# Mutating a minibinder against a DUF86 domain-containing protein

The target is a DUF86 domain-containing protein from Sphingomonadales.

Target sequence: MTAPETAILQALDSSAATIAVGVQETLDLLGPPPASPAAFDALDRVQRTAATALLKRIEQQQDILARMFRTALIADGVDIAPMTARDIANRMEKLGVIPDAAGWSALVRLRNRLAHEYPLNPHQQHQRLLDAIAAAPLLDAIHSSLADFLRRQALLPVKG

Starting binder: GEKVEVILKDEDGKIAKEIILESVSKEELEKNIKKLKDENKKLLEEEVKKSEKLKDPKELKRAFKTYLSNSKLIHKAIFKLARKLNQ

Structure prediction before any mutation:
Amino acid sequence: MTAPETAILQALDSSAATIAVGVQETLDLLGPPPASPAAFDALDRVQRTAATALLKRIEQQQDILARMFRTALIADGVDIAPMTARDIANRMEKLGVIPDAAGWSALVRLRNRLAHEYPLNPHQQHQRLLDAIAAAPLLDAIHSSLADFLRRQALLPVKG
Amino acid sequence: GEKVEVILKDEDGKIAKEIILESVSKEELEKNIKKLKDENKKLLEEEVKKSEKLKDPKELKRAFKTYLSNSKLIHKAIFKLARKLNQ
């Protein structure tokens, strides 16, 4: 038996790991966050490119993890069609994958701000960069927790 | 109760802060999490001030990497305690 969800989860887990490496490489290029909107405006070309790449990679990572949540529930036989994003987050909290649904909802709101950004306002650009930097270690922890859960459910191979 | 140890390190890898958390209540967990995040932020702010005085961009980069590493440790501790509270 090869459920399509198992193969999808393995591909998503691999993609999440690749994006996480990219996030770390991008943070290495960016360095410490600028302390103010003025310092943000003074970033050099490499740092500005790294900042843009970071925002995109954080968006991508959040999207991948959201897809993994849904696919994990489908694999467990849950009918997700009537479930809202909040319902899925609450279920992940109950399963112990995330510590609380509100923290995940905040990442969803960040992801939506990153997707809608056309940044002409340096203050908003600075703040969302800070939010994305702060999100990186949290997304890593969520990915690790989710992968551990999926291994316990035999939906990902044991440490490989 | 069950205890989880969180060790925050400075950029030289030395112990900067050691905090022991217990599985007590969700409210106490949230309070301790905020305290840990505030301590990690303080460590970064101190290194930024020192780096500005010394004008040493390599030291600032090391401090930032340490901050990110400590943040990951804090999140792992939060997940561990949250799972224990739900058991």

All structures and outcomes here are computed predictions, and none comes from an experiment.

## L68A

Leu68, on the binder's second helix, rests against the target's Leu27 and Pro137. What happens when it shrinks to alanine?

The variant scores far below the starting design and has no reliable predicted placement on the target. A methyl group is probably too short to reach these nonpolar residues.

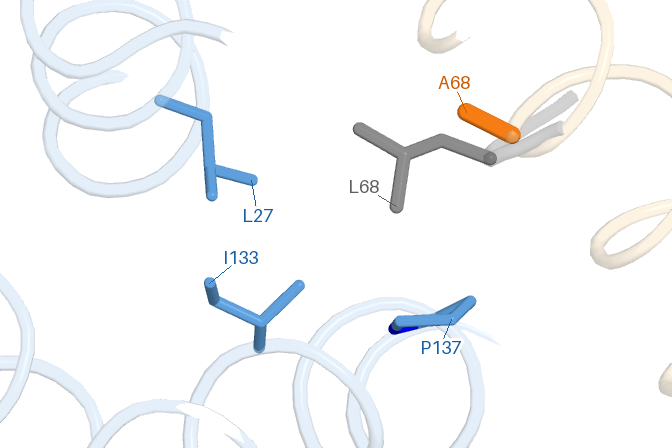
L68A beside the target's Leu27, Ile133 and Pro137, with the old side chain gray, the new one orange and target residues blue. Only one of the repeated predictions is pictured each time, with dashes for its possible hydrogen bonds; some don't hold up in repeat predictions, and the text doesn't count them.

## F64L

One turn away, the binder's Phe64 covers the target's Leu27, Gly31, Pro32, Pro33 and Ile133. Can leucine do the same job?

This mutation is computed to be strongly unfavorable, leaving the binding arrangement uncertain. Leucine is hydrophobic too, but likely lacks the broad aromatic face that suits proline rings and exposed glycine backbone.

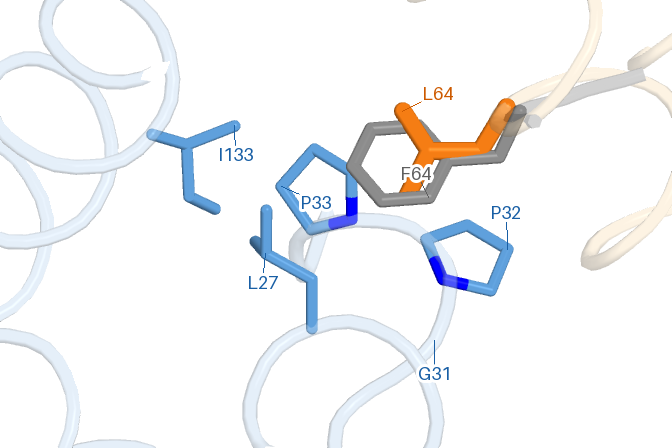
F64L with the target's Leu27, Gly31, Pro32, Pro33 and Ile133.

## K65H/H75V

On the same binder helix, Lys65 forms a salt bridge with the target's Asp28, while His75 meets its Pro137, Leu138 and Ala141. How do histidine at 65 and valine at 75 fare?

The pair ranks worse, with no dependable pose. Histidine is usually uncharged and valine has little reach, so either could be responsible.

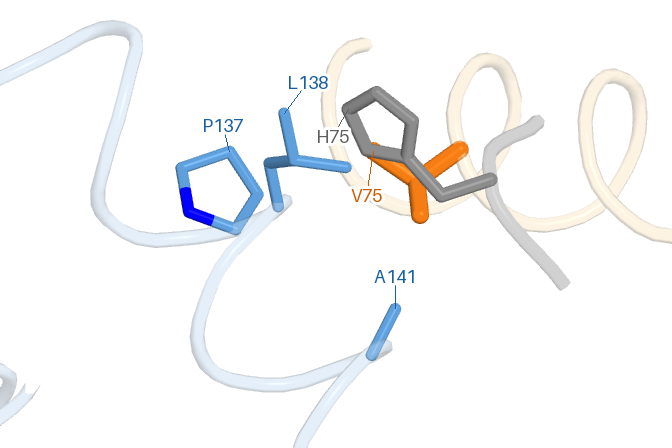
H75V with the target's Pro137, Leu138 and Ala141.

## K26M/F64Y

Lys26, on the binder's first helix, only grazes the target's Glu93, while Phe64 lies over the target's Leu27 and the loop after it. What comes of removing the lysine's charge and giving the ring a hydroxyl?

The result scores far below the starting design. With no trustworthy pose and both mutations made together, the loss cannot be assigned to either.

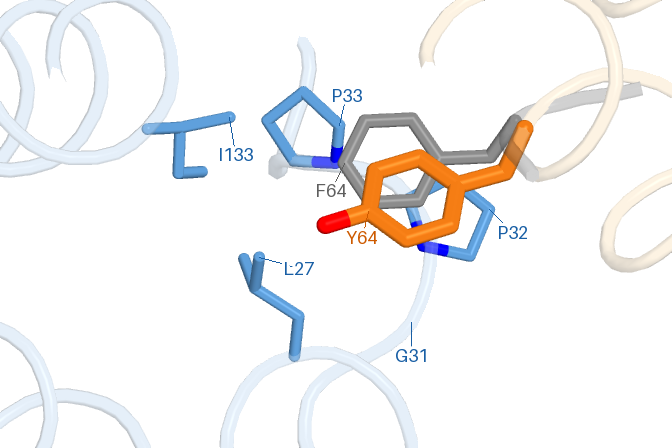
F64Y with the target's Leu27, Gly31, Pro32, Pro33 and Ile133.

## K61L/H75F

The binder's Lys61 hydrogen-bonds to the backbone of the target's Asp28, and His75 lies along the target helix bearing Pro137. Do more hydrophobic residues suit these spots?

Together they rank far worse, and the complex is poorly defined. Leucine's side chain cannot hydrogen-bond, and phenylalanine may crowd the histidine's site, but the trial does not separate these possibilities.

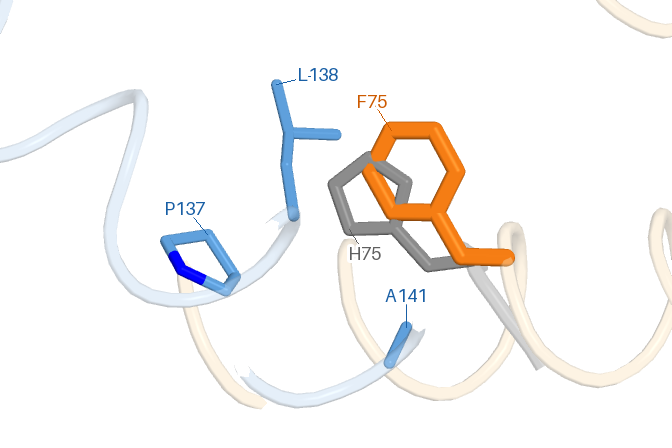
H75F with the target's Pro137, Leu138 and Ala141.

## L68Y/R83H

The binder's Leu68 touches the target's Leu27 and Pro137, and Arg83, late in the second helix, touches the target's Gly96. What if both become rings?

The combination is computed to be highly unfavorable and yields no convincing pose. Tyrosine could be too bulky, or histidine too short to replace arginine.

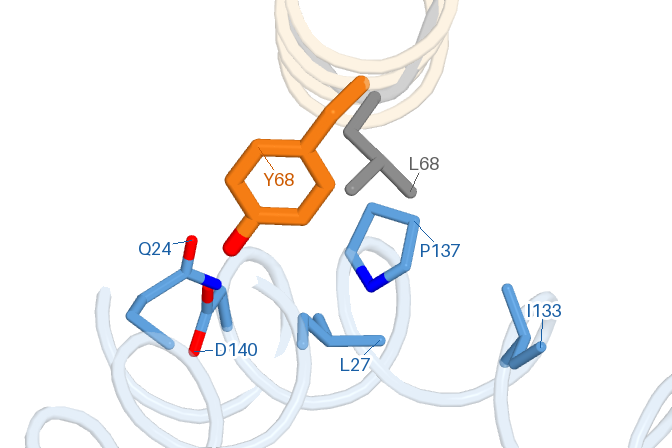
L68Y with the target's Gln24, Leu27, Ile133, Pro137 and Asp140.

## F64I/F79I

The binder's Phe64 covers the patch around the target's Pro32, while Phe79 nestles among the target's Val97, Ile98, Pro99, Ala141, Ile142 and Ser145. Can isoleucine stand in for both?

The variant ranks far worse, and its placement is unresolved. Losing the ring at 64 might suffice, given F64L, so we learn little about position 79.

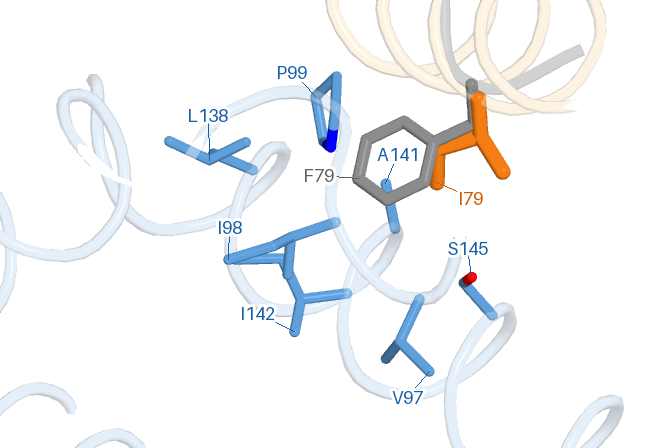
F79I among the target's Val97, Ile98, Pro99, Ala141, Ile142 and Ser145.

## L60F/F64V

The binder's Leu60 and Phe64 both contact the target's Pro32. Can the aromatic ring move back a helical turn, leaving valine at 64?

This design scores far below the starting one, without a credible pose. A ring at 60 apparently does not compensate for a small residue at 64, and may bring problems of its own.

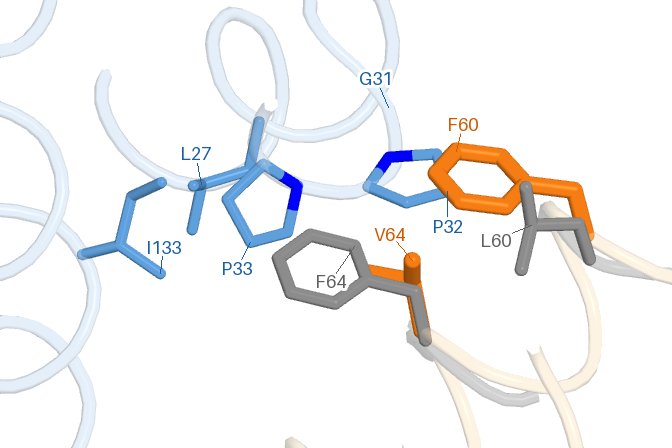
L60F/F64V with the target's Leu27, Gly31, Pro32, Pro33 and Ile133.

## R83N

The binder's Arg83 leans on Gly96 in a target loop. How much does a switch to asparagine matter?

It ranks worse, and the binder's position becomes uncertain. Arginine's length or charge may help, though its modest contact does not explain the loss well.

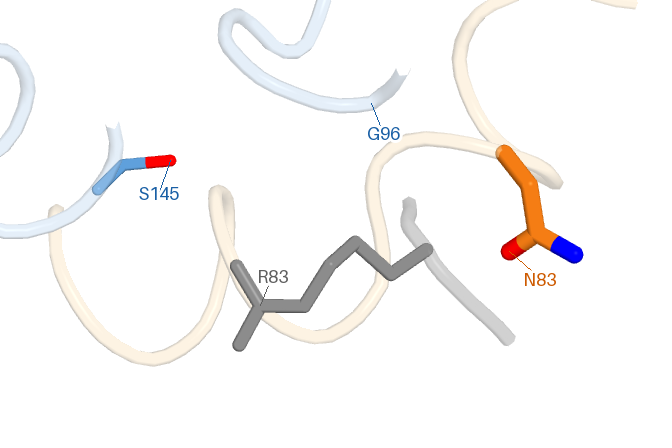
R83N with the target's Gly96 and Ser145.

## L68K

Back at the binder's Leu68, could lysine's long carbon chain take over the contacts with the target's Leu27 and Pro137?

The swap is computed to be unfavorable, though less severely than L68A, and no pose is well supported. Lysine may retain some nonpolar contact while bringing a charge that suits the patch poorly.

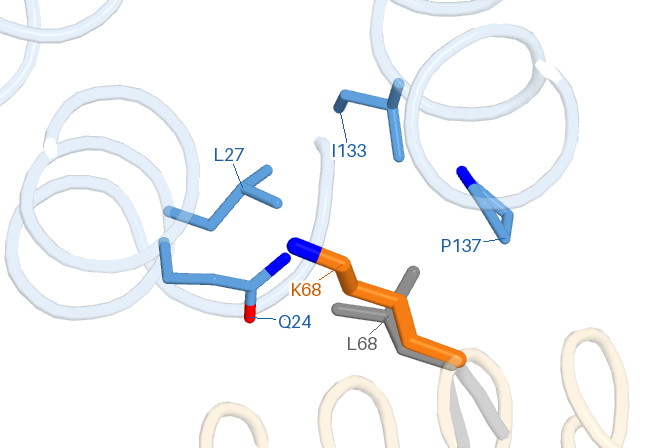
L68K with the target's Gln24, Leu27, Ile133 and Pro137.

## E30K/F64Y

Glu30, on the binder's first helix, has no lasting contact with the target, while Phe64 spans the target's Leu27, Gly31, Pro32, Pro33 and Ile133. What happens when a charge reversal accompanies tyrosine at 64?

The pair scores far above the starting design and is carried forward as the best design so far. Tyr64 keeps the ring's contacts except Ile133 and hydrogen-bonds to the backbone of the target's Leu27 and Gly31, presumably through its hydroxyl. Lys30 makes no persistent target contact.

Elsewhere on the binder's first helix, Lys37 gains a salt bridge to the target's Asp100, and Glu47 and Val48 reach the target's Pro33 and Ala35, respectively. On the second, Leu60 loosens from Pro32, Lys61 loses its hydrogen bond and His75 leaves Ala141.

Tyrosine's new bonds are an appealing explanation, but K26M/F64Y ranks far worse with the same tyrosine. The accompanying mutation evidently matters, and neither E30K nor F64Y can claim the gain alone.

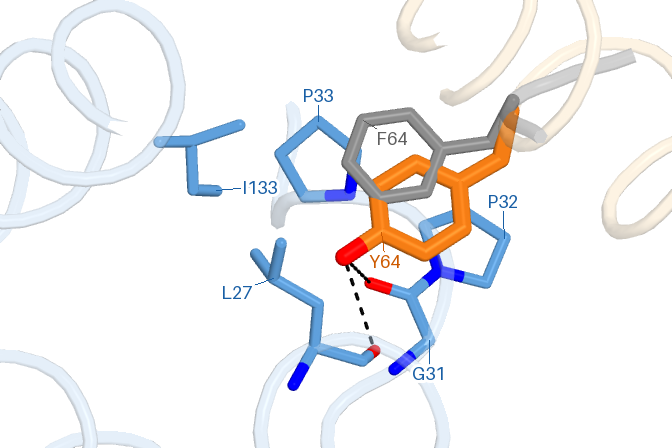
F64Y with the target's Leu27, Gly31, Pro32, Pro33 and Ile133.

## L60A

The binder's Leu60 now only brushes the target's Pro32. What does trimming it to alanine do?

The variant ranks better and becomes the best design so far, so Ala60 is kept. Its contact with Pro32 is just as faint, leaving no clear explanation at the interface. Alanine may favor the helix while shedding unneeded bulk.

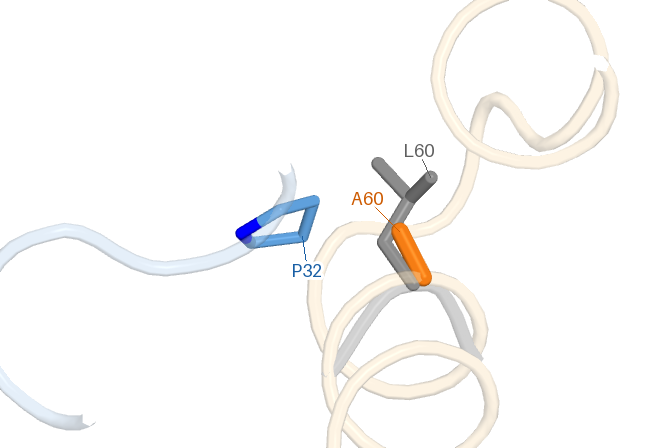
L60A with the target's Pro32.

## F79L

The binder's Phe79 now sits among the target's Pro99, Leu138, Ala141, Ile142 and Ser145. Does this site need a ring?

Leucine scores about level with the best design so far and is not kept. It retains the target's Pro99, Ala141 and Ser145, trading Leu138 and Ile142 for Ile98. The binder's Lys72 also reaches the target's Asp140, and Arg83 hydrogen-bonds to the Gly96 backbone. A sizable nonpolar side chain seems sufficient here.

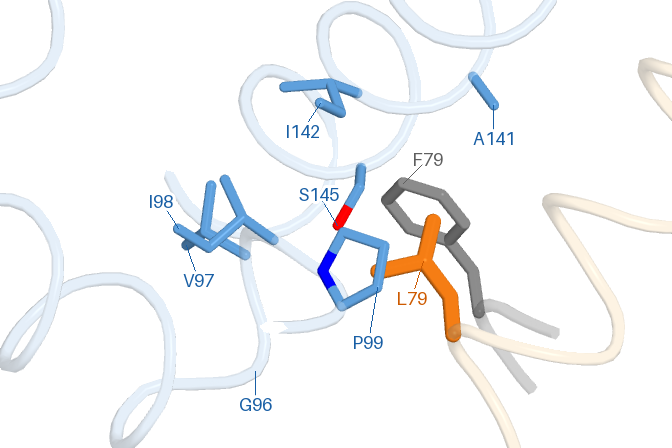
F79L among the target's Val97, Ile98, Pro99, Ala141, Ile142 and Ser145.

## E52A/K65Q

Glu52, on the binder's first helix, contacts the target's Ala35, and Lys65 now merely skims the target's Asp28. What follows from neutralizing both?

The ranking is essentially unchanged, and neither mutation is carried forward. Ala52 and Gln65 touch those same partners only lightly, while the binder's Lys72 gains a salt bridge to the target's Asp140. The original charges probably contribute little, unless the effects cancel.

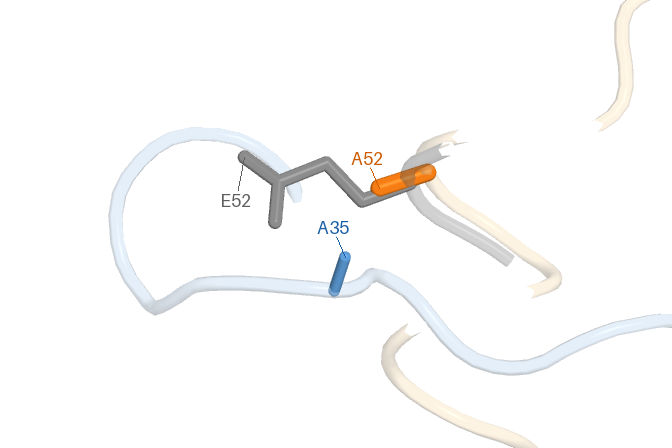
E52A with the target's Ala35.

## K37F/F79K

The binder's Lys37 pairs with the target's Asp100, and Phe79 occupies the largely nonpolar site between the target's Pro99 and Ile142. Can the two residue types trade places?

The exchange scores far below the best design so far, and the binder shifts. Phe37 meets the target's Pro137 and Leu138, while Lys79 lies against Asp140, Ala141 and Ser144, forming a salt bridge with Asp140. The binder's Val48, Leu68 and His75 lose the target's Leu130, Leu27 and Leu138, respectively. The new contacts likely cannot repay the lost packing and the Asp100 bridge, though each mutation's share is unknown.

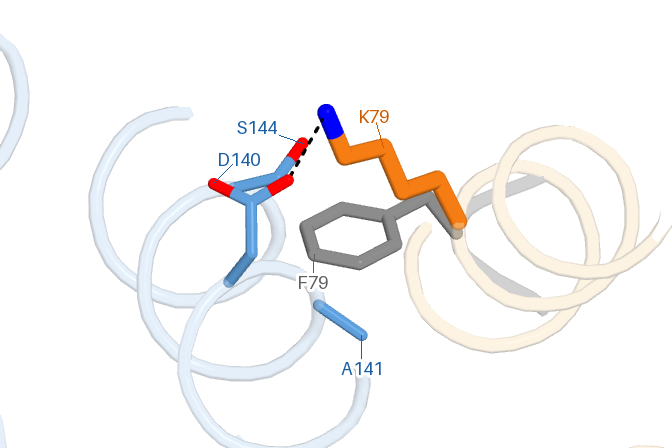
F79K with the target's Asp140, Ala141 and Ser144.

## The resulting design: E30K/L60A/F64Y

The overall best carries E30K/L60A/F64Y, scores far above the starting design and has a confidently predicted interface.

Final binder: GEKVEVILKDEDGKIAKEIILESVSKEELKKNIKKLKDENKKLLEEEVKKSEKLKDPKEAKRAYKTYLSNSKLIHKAIFKLARKLNQ

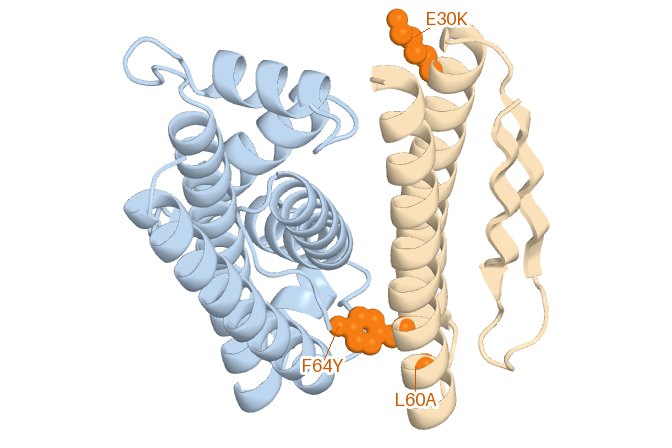
The final complex, with the target pale blue, the binder pale orange and the side chains changed by E30K/L60A/F64Y as orange spheres.

## What does this target want from a binder?

The predictions favor a nonpolar core on the binder's second helix. Position 64 wants an aromatic ring over the target's Leu27 and Gly31 to Pro33, with backbone-bonding tyrosine ranking best in the company of Lys30. Position 68 prefers leucine against the target's Leu27. Position 79 takes phenylalanine or leucine near the target's Pro99 and Ala141, and alanine is favored over leucine at 60.

Around this core, the modelled binder sets Ser71 and His75 against the target's Pro137, sets Ile78 and Ala82 against Pro99, and hydrogen-bonds Asn86 to the Glu93 backbone. Its first helix adds the bridge from Lys37 to the target's Asp100, with Glu47, Val48, Ser51 and Glu52 along the target's Pro33 to Ala35 loop. Most of these supporting positions are not tested individually.

The predictions argue against aliphatic residues at 64, alanine or lysine at 68, asparagine at 83, and exchanging the residues at 37 and 79. His75 is also safest left alone, although its replacements are tested only alongside other mutations.